# Binder design against peptide chain release factor N(5)-glutamine methyltransferase

Target sequence: MTEAGAVAAGSGLPRHEAERLLVVAAGRTLTPFEEVDGETMEQFASLASRRRNGEPLQYLEGTVQFGPLELLCDSRALIPRPETERLWELAVKGSVPETVVDLCTGSGCLALATKHAVPTAEVHGADLSPDALGLAMENGDYTDLDVAWHRGDLFEALPDRLRGTIDLLLSNPPYVAADEASALPIDVREHEPTLALVGGRSGLEIIERIANELGDWLALGGRFLLEIGETQAGAALELFAPFGPIVHNDLAGRPRIIEGRA

Starting binder: ERTPEERALLALYERLAAASPEEFEAFLESVRPKYGPMDLDYGDYYDYSPNYDDPEFVIIVDAYLANRQRNRGRPGWGYRFRR

Here is the predicted structure of the unmutated complex.
Amino acid sequence: MTEAGAVAAGSGLPRHEAERLLVVAAGRTLTPFEEVDGETMEQFASLASRRRNGEPLQYLEGTVQFGPLELLCDSRALIPRPETERLWELAVKGSVPETVVDLCTGSGCLALATKHAVPTAEVHGADLSPDALGLAMENGDYTDLDVAWHRGDLFEALPDRLRGTIDLLLSNPPYVAADEASALPIDVREHEPTLALVGGRSGLEIIERIANELGDWLALGGRFLLEIGETQAGAALELFAPFGPIVHNDLAGRPRIIEGRA
Amino acid sequence: ERTPEERALLALYERLAAASPEEFEAFLESVRPKYGPMDLDYGDYYDYSPNYDDPEFVIIVDAYLANRQRNRGRPGWGYRFRR
Repeated sequence: MTEAGAVAAGSGLPRHEAERLLVVAAGRTLTPFEEVDGETMEQFASLASRRRNGEPLQYLEGTVQFGPLELLCDSRALIPRPETERLWELAVKGSVPETVVDLCTGSGCLALATKHAVPTAEVHGADLSPDALGLAMENGDYTDLDVAWHRGDLFEALPDRLRGTIDLLLSNPPYVAADEASALPIDVREHEPTLALVGGRSGLEIIERIANELGDWLALGGRFLLEIGETQAGAALELFAPFGPIVHNDLAGRPRIIEGRA
Repeated sequence: ERTPEERALLALYERLAAASPEEFEAFLESVRPKYGPMDLDYGDYYDYSPNYDDPEFVIIVDAYLANRQRNRGRPGWGYRFRR
């Protein structure tokens, strides 16, 4: 009855979101000139309604792209972000680490993408959330990548044998300040897990804890890269001062990633 | 019966949907001056609203989605288009 282009344009959603949800509803792509059948229209209407109510687009699609990988995506963990993909790029460029740890692994995105880039590495992912680790384990199976998963609070999750051996430590820790959480978009603040977002009152508390223990865990010459909030560069440089830190920008030119070495 | 404009857009769609990653990347780069960065998987970070009135842009979005689906599991496919 109605062409796909008109359905998307009339949906009340941003056009790219409508186009992606039409793919989900139809199970294939449609040109704007194709007629949409009644079953596809009903499924699209349902998806569009859920999206307008704030359900993240990636949850409705069930997957997300992260670097070279397609990952399963649902409410158990933070949806991987483009700035986190930049962190991964920097981490693996020209690098062949033997031992890699991803703290606050969430969906497993950094750990899995690193294992993909450096198949010889022993890669570990740790998270406090059993729900997040459930998703990470499913993603390990989905991608057929072998990562060791650990439940616990930051370094407490790791086997003691890793002390002093970590060649590459990665983390996208929660860094949103508690009083800033309400300003997040509805799809984030109402659907993504608070534990993955909020890093305490100031947003620096998790990063401080990592900085305080990092020296005990890194191998000599070991590297770290952590994602930080755009306003946190000055504080992060102070916290990681013993490691000769530098700050990298995200694709929008904002401070986002702190890197250093033991 | 399709208009000449619709036939041209459909032909563009078919070419791009079937394009190799290298061909698709070259095409996106060729239209970057007109449409800006084309990171369609992270559309939440970019405002594409001004482009949606352009039927060519809509076809490019559709072709992007088709090409992505055809290349699921190919290492680095989506990543090569970021900027």

All structures and binding changes here are computed predictions, with no measurement to confirm them.

## Candidate 1

What does D41N + V61Q do to the starting binder?

Prediction: It underperforms in silico. Originally, the backbone of binder Asp41 hydrogen-bonds to target Arg20, and Val61 rests against target Glu19. The candidate has no reliable modelled placement, so the cause is unclear.

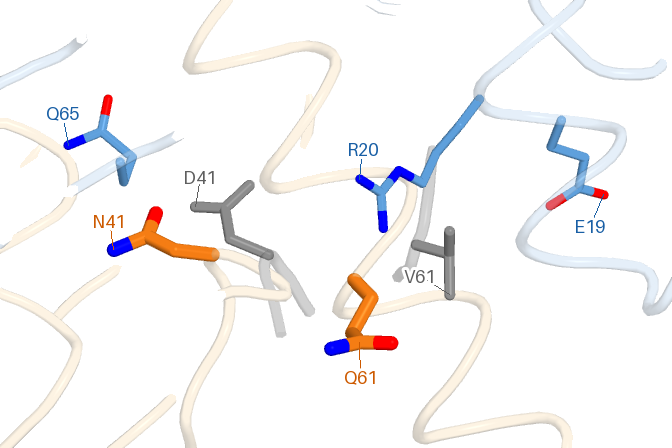
D41N + V61Q near target Glu19, Arg20 and Gln65, with old side chains gray, new ones orange and target residues blue. Each close-up shows one of several predicted models, with close polar atoms joined by dashes; the text follows the consensus of the predictions, so the two can differ.

## Candidate 2

How does the starting binder fare with Y52W + L65N?

Prediction: Predicted affinity decreases. Binder Tyr52 hydrogen-bonds to target His16, while Leu65 lies against target Glu19, Arg20 and Val23. A bulkier ring or a polar replacement for leucine could disturb that fit, but the new placement is uncertain.

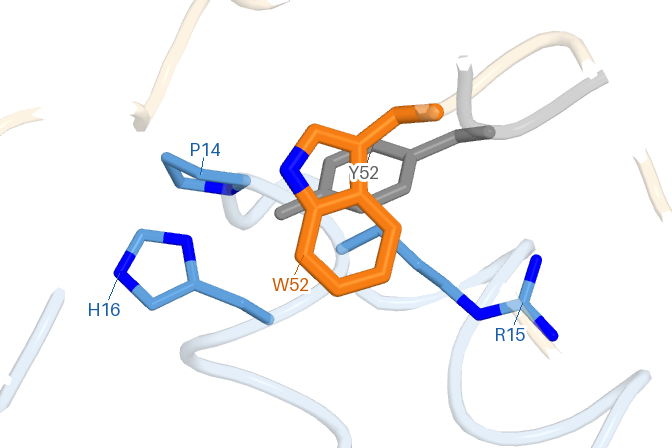
Y52W beside target Pro14, Arg15 and His16.

## Candidate 3

What follows from the loop swaps R2F + Y42W?

Prediction: The pair underperforms in silico. Binder Arg2 only grazes target Phe33, but Tyr42 meets target Arg81 and Pro82 and hydrogen-bonds to the Gln65 backbone. Tryptophan lacks tyrosine's hydroxyl, a possible cost, though no dependable bound arrangement emerges.

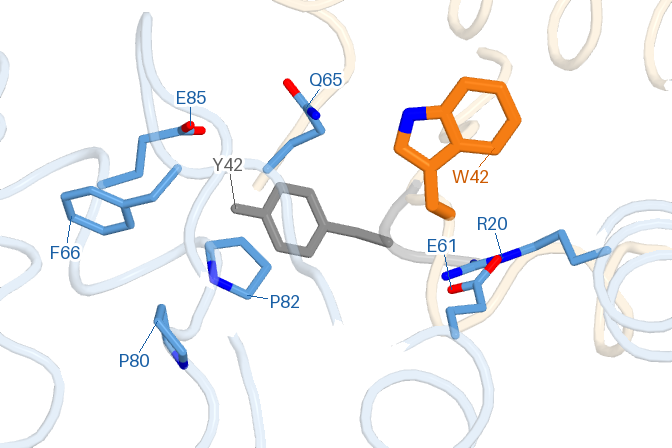
Y42W, overlaid on the earlier pose, near target Gln65, Pro80 and Pro82.

## Candidate 4

What happens with L10Q + D62W, in helices 1 and 4?

Prediction: Predicted affinity increases greatly, making this the best design so far. Binder Asp62 sat near the like-charged target Glu19. Trp62 instead hydrogen-bonds to it and spreads across target Ala4, Gly5, Leu30, Thr31 and Pro32. Position 10 goes from brushing target Thr31 to lying against Phe33. Relieved repulsion and broader packing probably help, though neither swap is isolated.

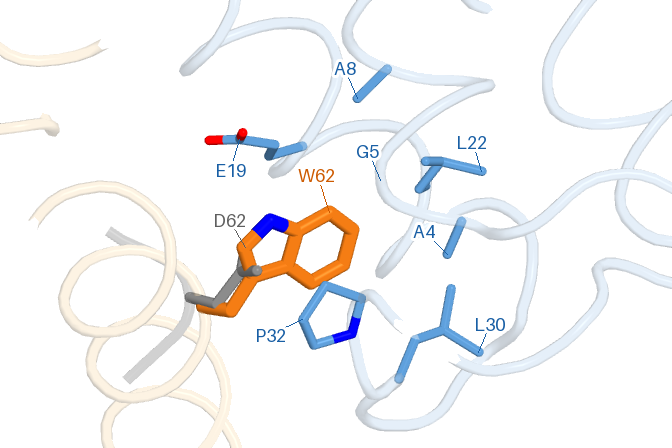
D62W among target Ala4, Gly5, Glu19, Leu30 and Pro32.

## Candidate 5

With L10Q + D62W carried forward, what does D44Y + V61Q do?

Prediction: Predicted affinity decreases. Binder Asp44 had no lasting contact; Tyr44 reaches target Pro82, while binder Tyr45 loses Pro82 and Leu251. The new ring may simply displace its neighbor. Gln61, like valine, hardly engages the target.

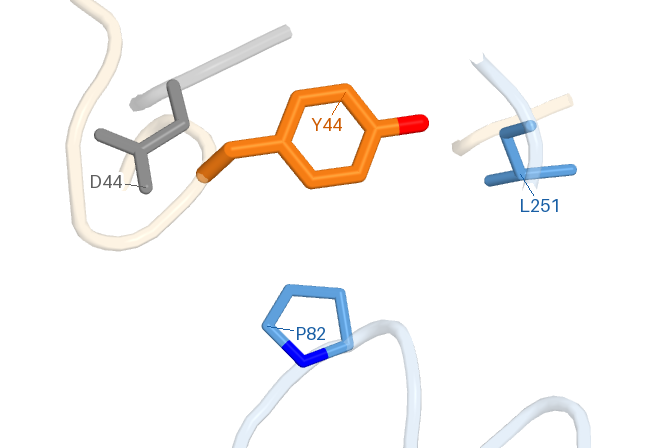
D44Y near target Pro82 and Leu251.

## Candidate 6

How does A19M + W62T compare with the best design so far?

Prediction: It underperforms by a wide margin in silico. Binder position 19 makes no sustained contact either way. Thr62 only skims the surface tryptophan covered and loses the hydrogen bond to target Glu19, suggesting that this site needs a large side chain.

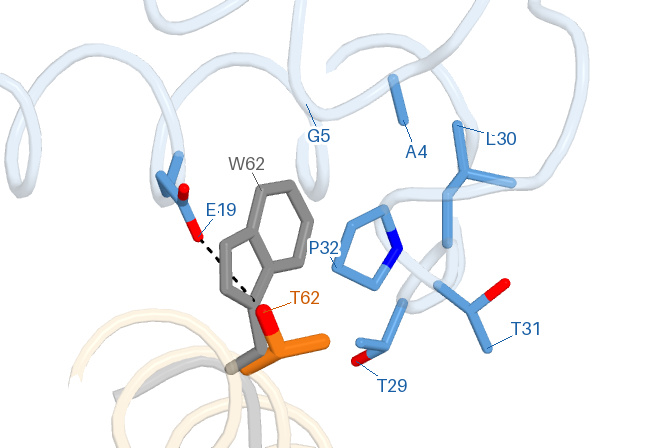
W62T facing target Glu19, Leu30, Thr31 and Pro32.

## Candidate 7

What is the effect of Y52D + V61Q, in helices 3 and 4?

Prediction: Predicted affinity is essentially unchanged, and the swaps are not kept. Asp52 stays against target Arg15 but loses tyrosine's hydrogen bonds to target His16 and Glu19. Binder Gln61 now touches both and hydrogen-bonds to Glu19, perhaps compensating.

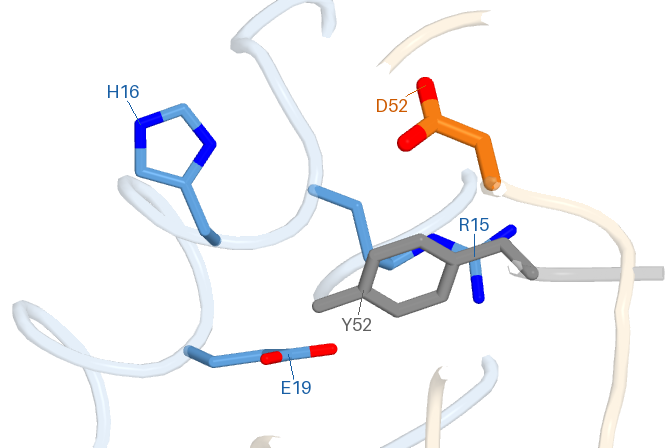
Y52D beside target Arg15, His16 and Glu19.

## Candidate 8

What about Y45D + Y52D?

Prediction: This candidate underperforms in silico. Binder Tyr45 touched target Pro82 and Leu251 and hydrogen-bonded to Glu83; aspartate keeps none of this. Asp52 again engages target Arg15, but without Gln61 alongside, so either tyrosine's removal could matter.

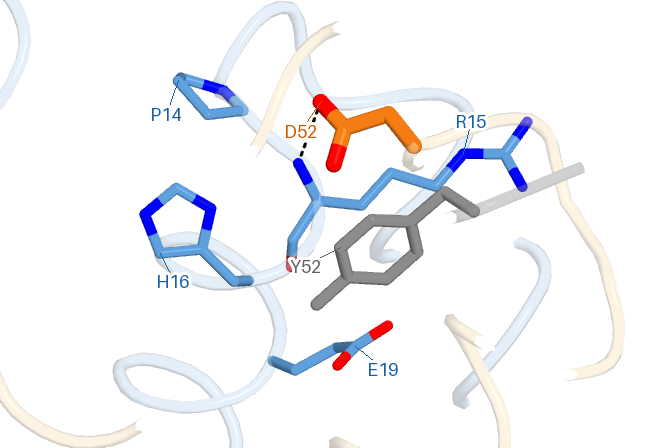
Y52D near target Pro14, Arg15, His16 and Glu19.

## Candidate 9

How does the binder respond to Y42M + Q69D?

Prediction: Predicted affinity decreases. Binder Tyr42 lay along target Pro80, Arg81 and Pro82, hydrogen-bonding to the Gln65 and Pro80 backbones. Methionine, with neither ring nor hydroxyl, retains only Pro82, a plausible cause. Position 69 touches target Thr29 either way.

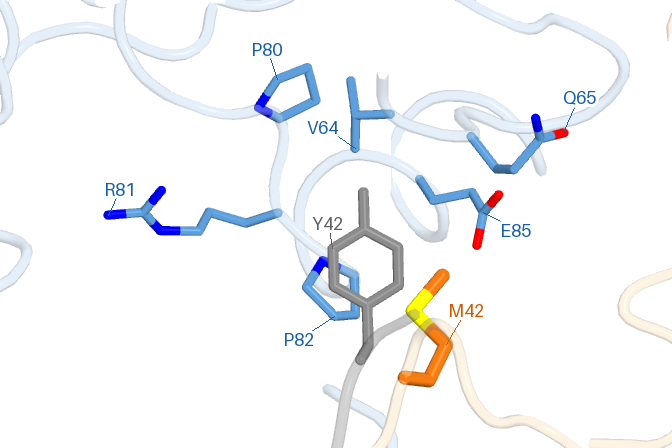
Y42M near target Gln65, Pro80, Arg81 and Pro82.

## Candidate 10

What comes of V58D + W62F, both in helix 4?

Prediction: The combination underperforms in silico. Binder Val58 only brushed target Arg15; aspartate forms a salt bridge with it but sits near target Glu19. Phe62 keeps most of tryptophan's packing, yet loses target Thr31 and cannot hydrogen-bond to Glu19, which may outweigh the new bridge.

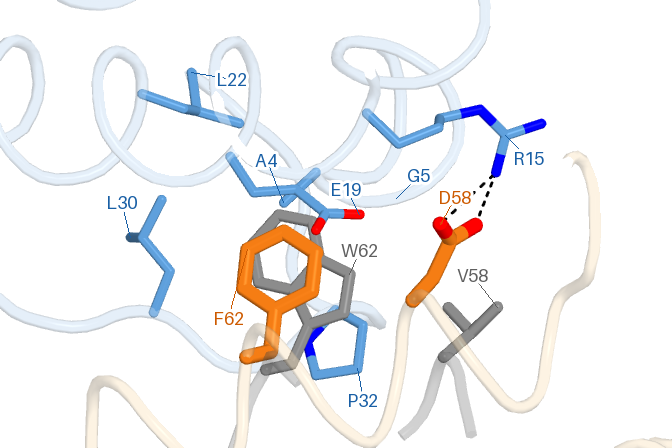
V58D + W62F near target Arg15, Glu19, Leu30 and Pro32.

## Candidate 11

What do the aromatic swaps Y13W + Y52F do?

Prediction: Predicted affinity decreases. Binder Trp13 adds contact with target Phe33 but loses tyrosine's hydrogen bond to the Leu30 backbone. Phe52 remains against target Arg15, without the hydrogen bonds to His16 and Glu19. Packing alone seems a poor substitute.

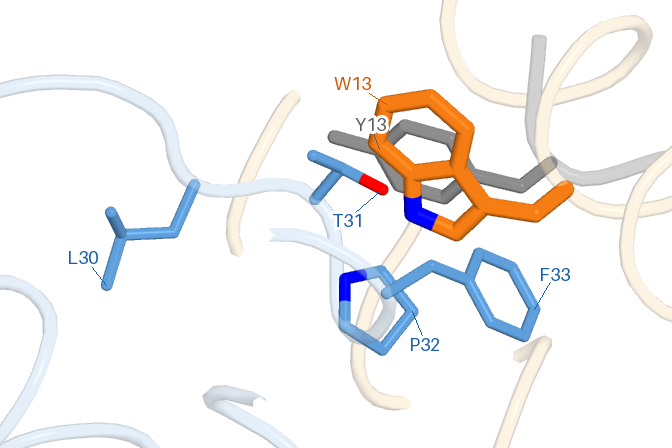
Y13W along target Leu30, Thr31, Pro32 and Phe33.

## Candidate 12

How does R74K + Y79I, in the binder's final loop, fare?

Prediction: Predicted affinity decreases sharply. Position 74 grazes target Pro68 either way. Binder Tyr79 rested on target Gly67, whereas isoleucine only brushes Gly67, Trp88 and Glu89. A flat ring may fit better, but the contacts hardly explain so large a drop.

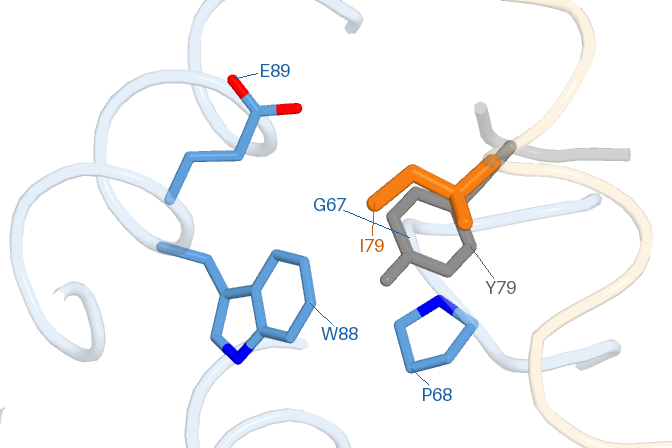
Y79I near target Gly67, Pro68, Trp88 and Glu89.

## Candidate 13

What results from I59T + A66L in helix 4?

Prediction: It underperforms heavily in silico. The smaller, polar Thr59 loses isoleucine's contact with target Phe33. Leu66 touches target Thr29 as alanine did, but binder Leu65 loses target Arg20. Lost hydrophobic contact and crowding could both contribute.

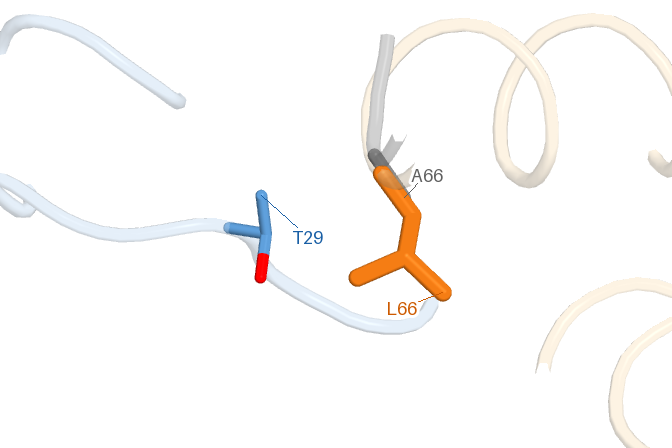
A66L beside target Thr29.

## Candidate 14

What does D41Q + A66S change?

Prediction: Predicted affinity decreases. Binder position 41 trades a salt bridge with target Arg20 for a hydrogen bond to the target Gln65 backbone. Binder Tyr42 loses its own bond to that backbone and its Arg81 contact, so glutamine may unsettle the loop. Ser66 keeps alanine's contact with target Thr29.

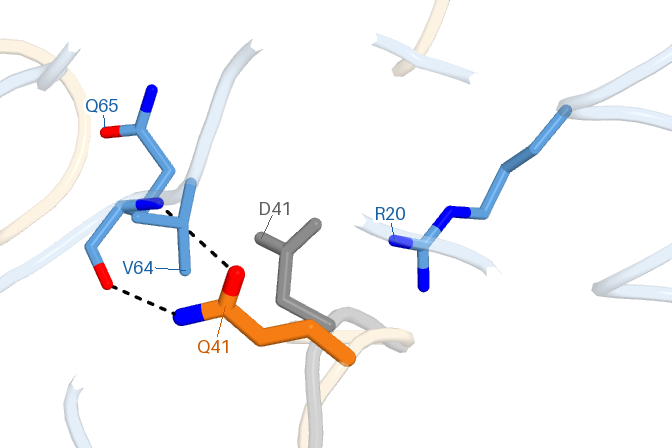
D41Q near target Arg20, Val64 and Gln65.

## Candidate 15

What happens when D41N + V58D is applied?

Prediction: It outperforms in silico and becomes the best design so far. Binder Asn41 gives up the salt bridge with target Arg20 but hydrogen-bonds to the Gln65 backbone and, through its own backbone, to Gln58. Asp58 turns valine's glancing contact with target Arg15 into a salt bridge, despite nearby Glu19. Both swaps earlier underperformed with other partners, so context appears to matter.

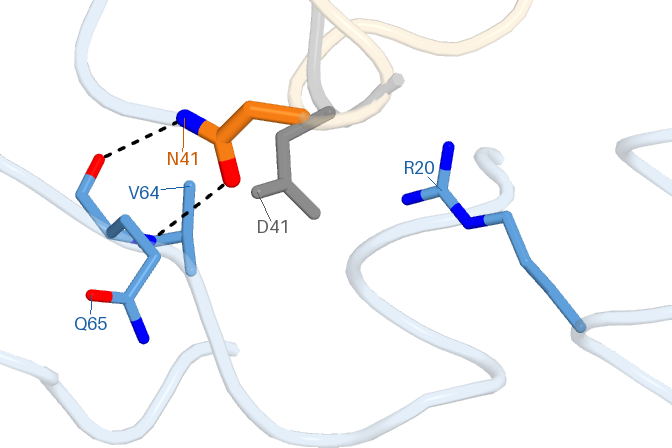
D41N near target Arg20, Val64 and Gln65.

## Candidate 16

With D41N + V58D also carried forward, what does Q69H + R83M do?

Prediction: Predicted affinity decreases. Binder His69 keeps glutamine's contact with target Thr29 and adds Arg28, but uncharged Met83 loses arginine's salt bridge with target Glu89. Binder Leu40 and Asn41 also lose backbone hydrogen bonds, so the cost may be shared.

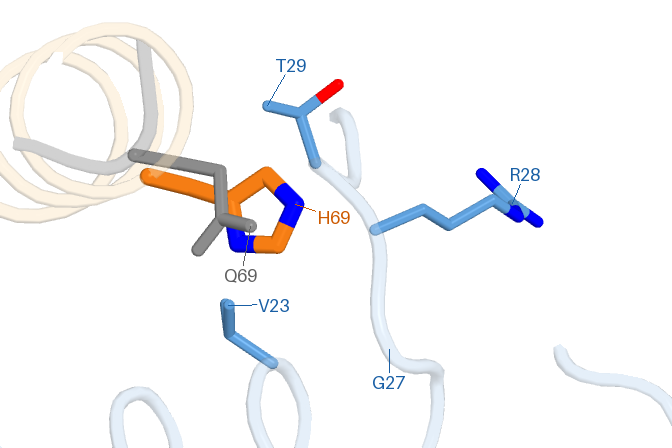
Q69H near target Val23, Arg28 and Thr29.

## Candidate 17

How does Q10E + R83L compare?

Prediction: This pair underperforms in silico. Binder position 10 still touches target Phe33, while Leu83 loses the salt bridge with target Glu89. The binder shifts, and its Gly43, Tyr48 and Tyr52 lose interactions with target His16. Arg83 may be an anchor, though it is never swapped alone.

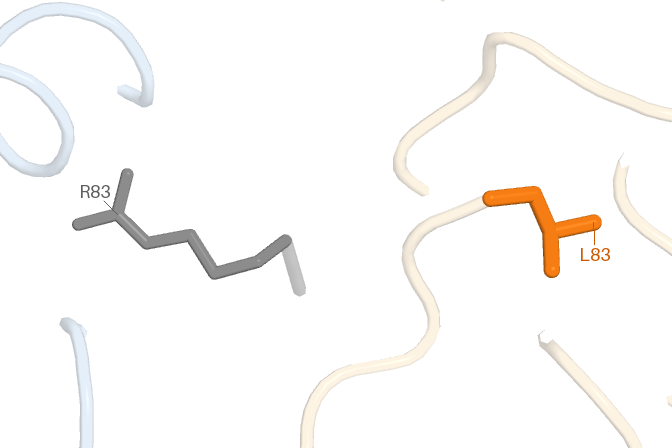
R83L, with the old binder overlaid on the new pose and no target residue close enough to draw.

## What this target wants

The overall best is candidate 15, carrying L10Q + D41N + V58D + D62W, with predicted affinity far above the starting binder's.

Final sequence: ERTPEERALQALYERLAAASPEEFEAFLESVRPKYGPMDLNYGDYYDYSPNYDDPEFDIIVWAYLANRQRNRGRPGWGYRFRR

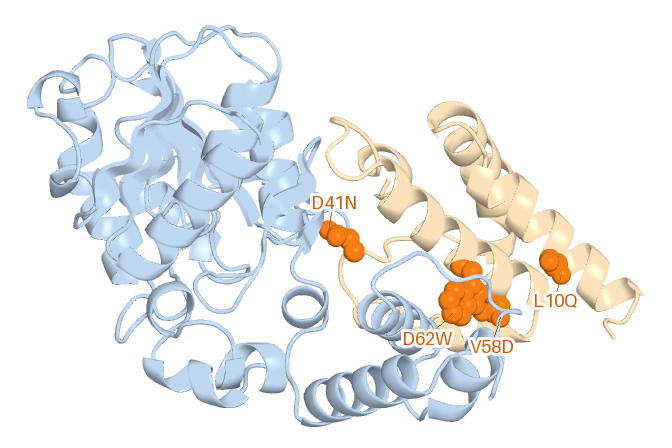
The final complex, with the target pale blue, the binder pale orange and side chains changed from the start as orange spheres.

The predictions favor a large aromatic hydrogen-bond donor at binder position 62, where tryptophan covers target Ala4, Gly5, Leu30 and Pro32 and bonds to Glu19. Nearby, they favor Gln10 and hydrophobic Ile59 against target Phe33, Leu65 against Val23, and a small Ala66 against Thr29.

They also favor tyrosines that both pack and hydrogen-bond: binder Tyr13 at target Leu30–Pro32, Tyr42 at Pro80–Pro82, Tyr52 at Arg15, His16 and Glu19, and Tyr79 at Gly67, Trp88 and Glu89. Binder Tyr45 adds contact with target Pro82. The preferred polar partners are a short amide at binder position 41 for target Gln65, an acid at 58 for Arg15, and arginine at 83 for Glu89.

The predictions discourage a small or acidic residue at binder position 62, extra bulk at 44 or 66, replacing these tyrosines without compensating contacts, and removing the charge at 83. Because every candidate combines swaps, each single-position preference remains an inference.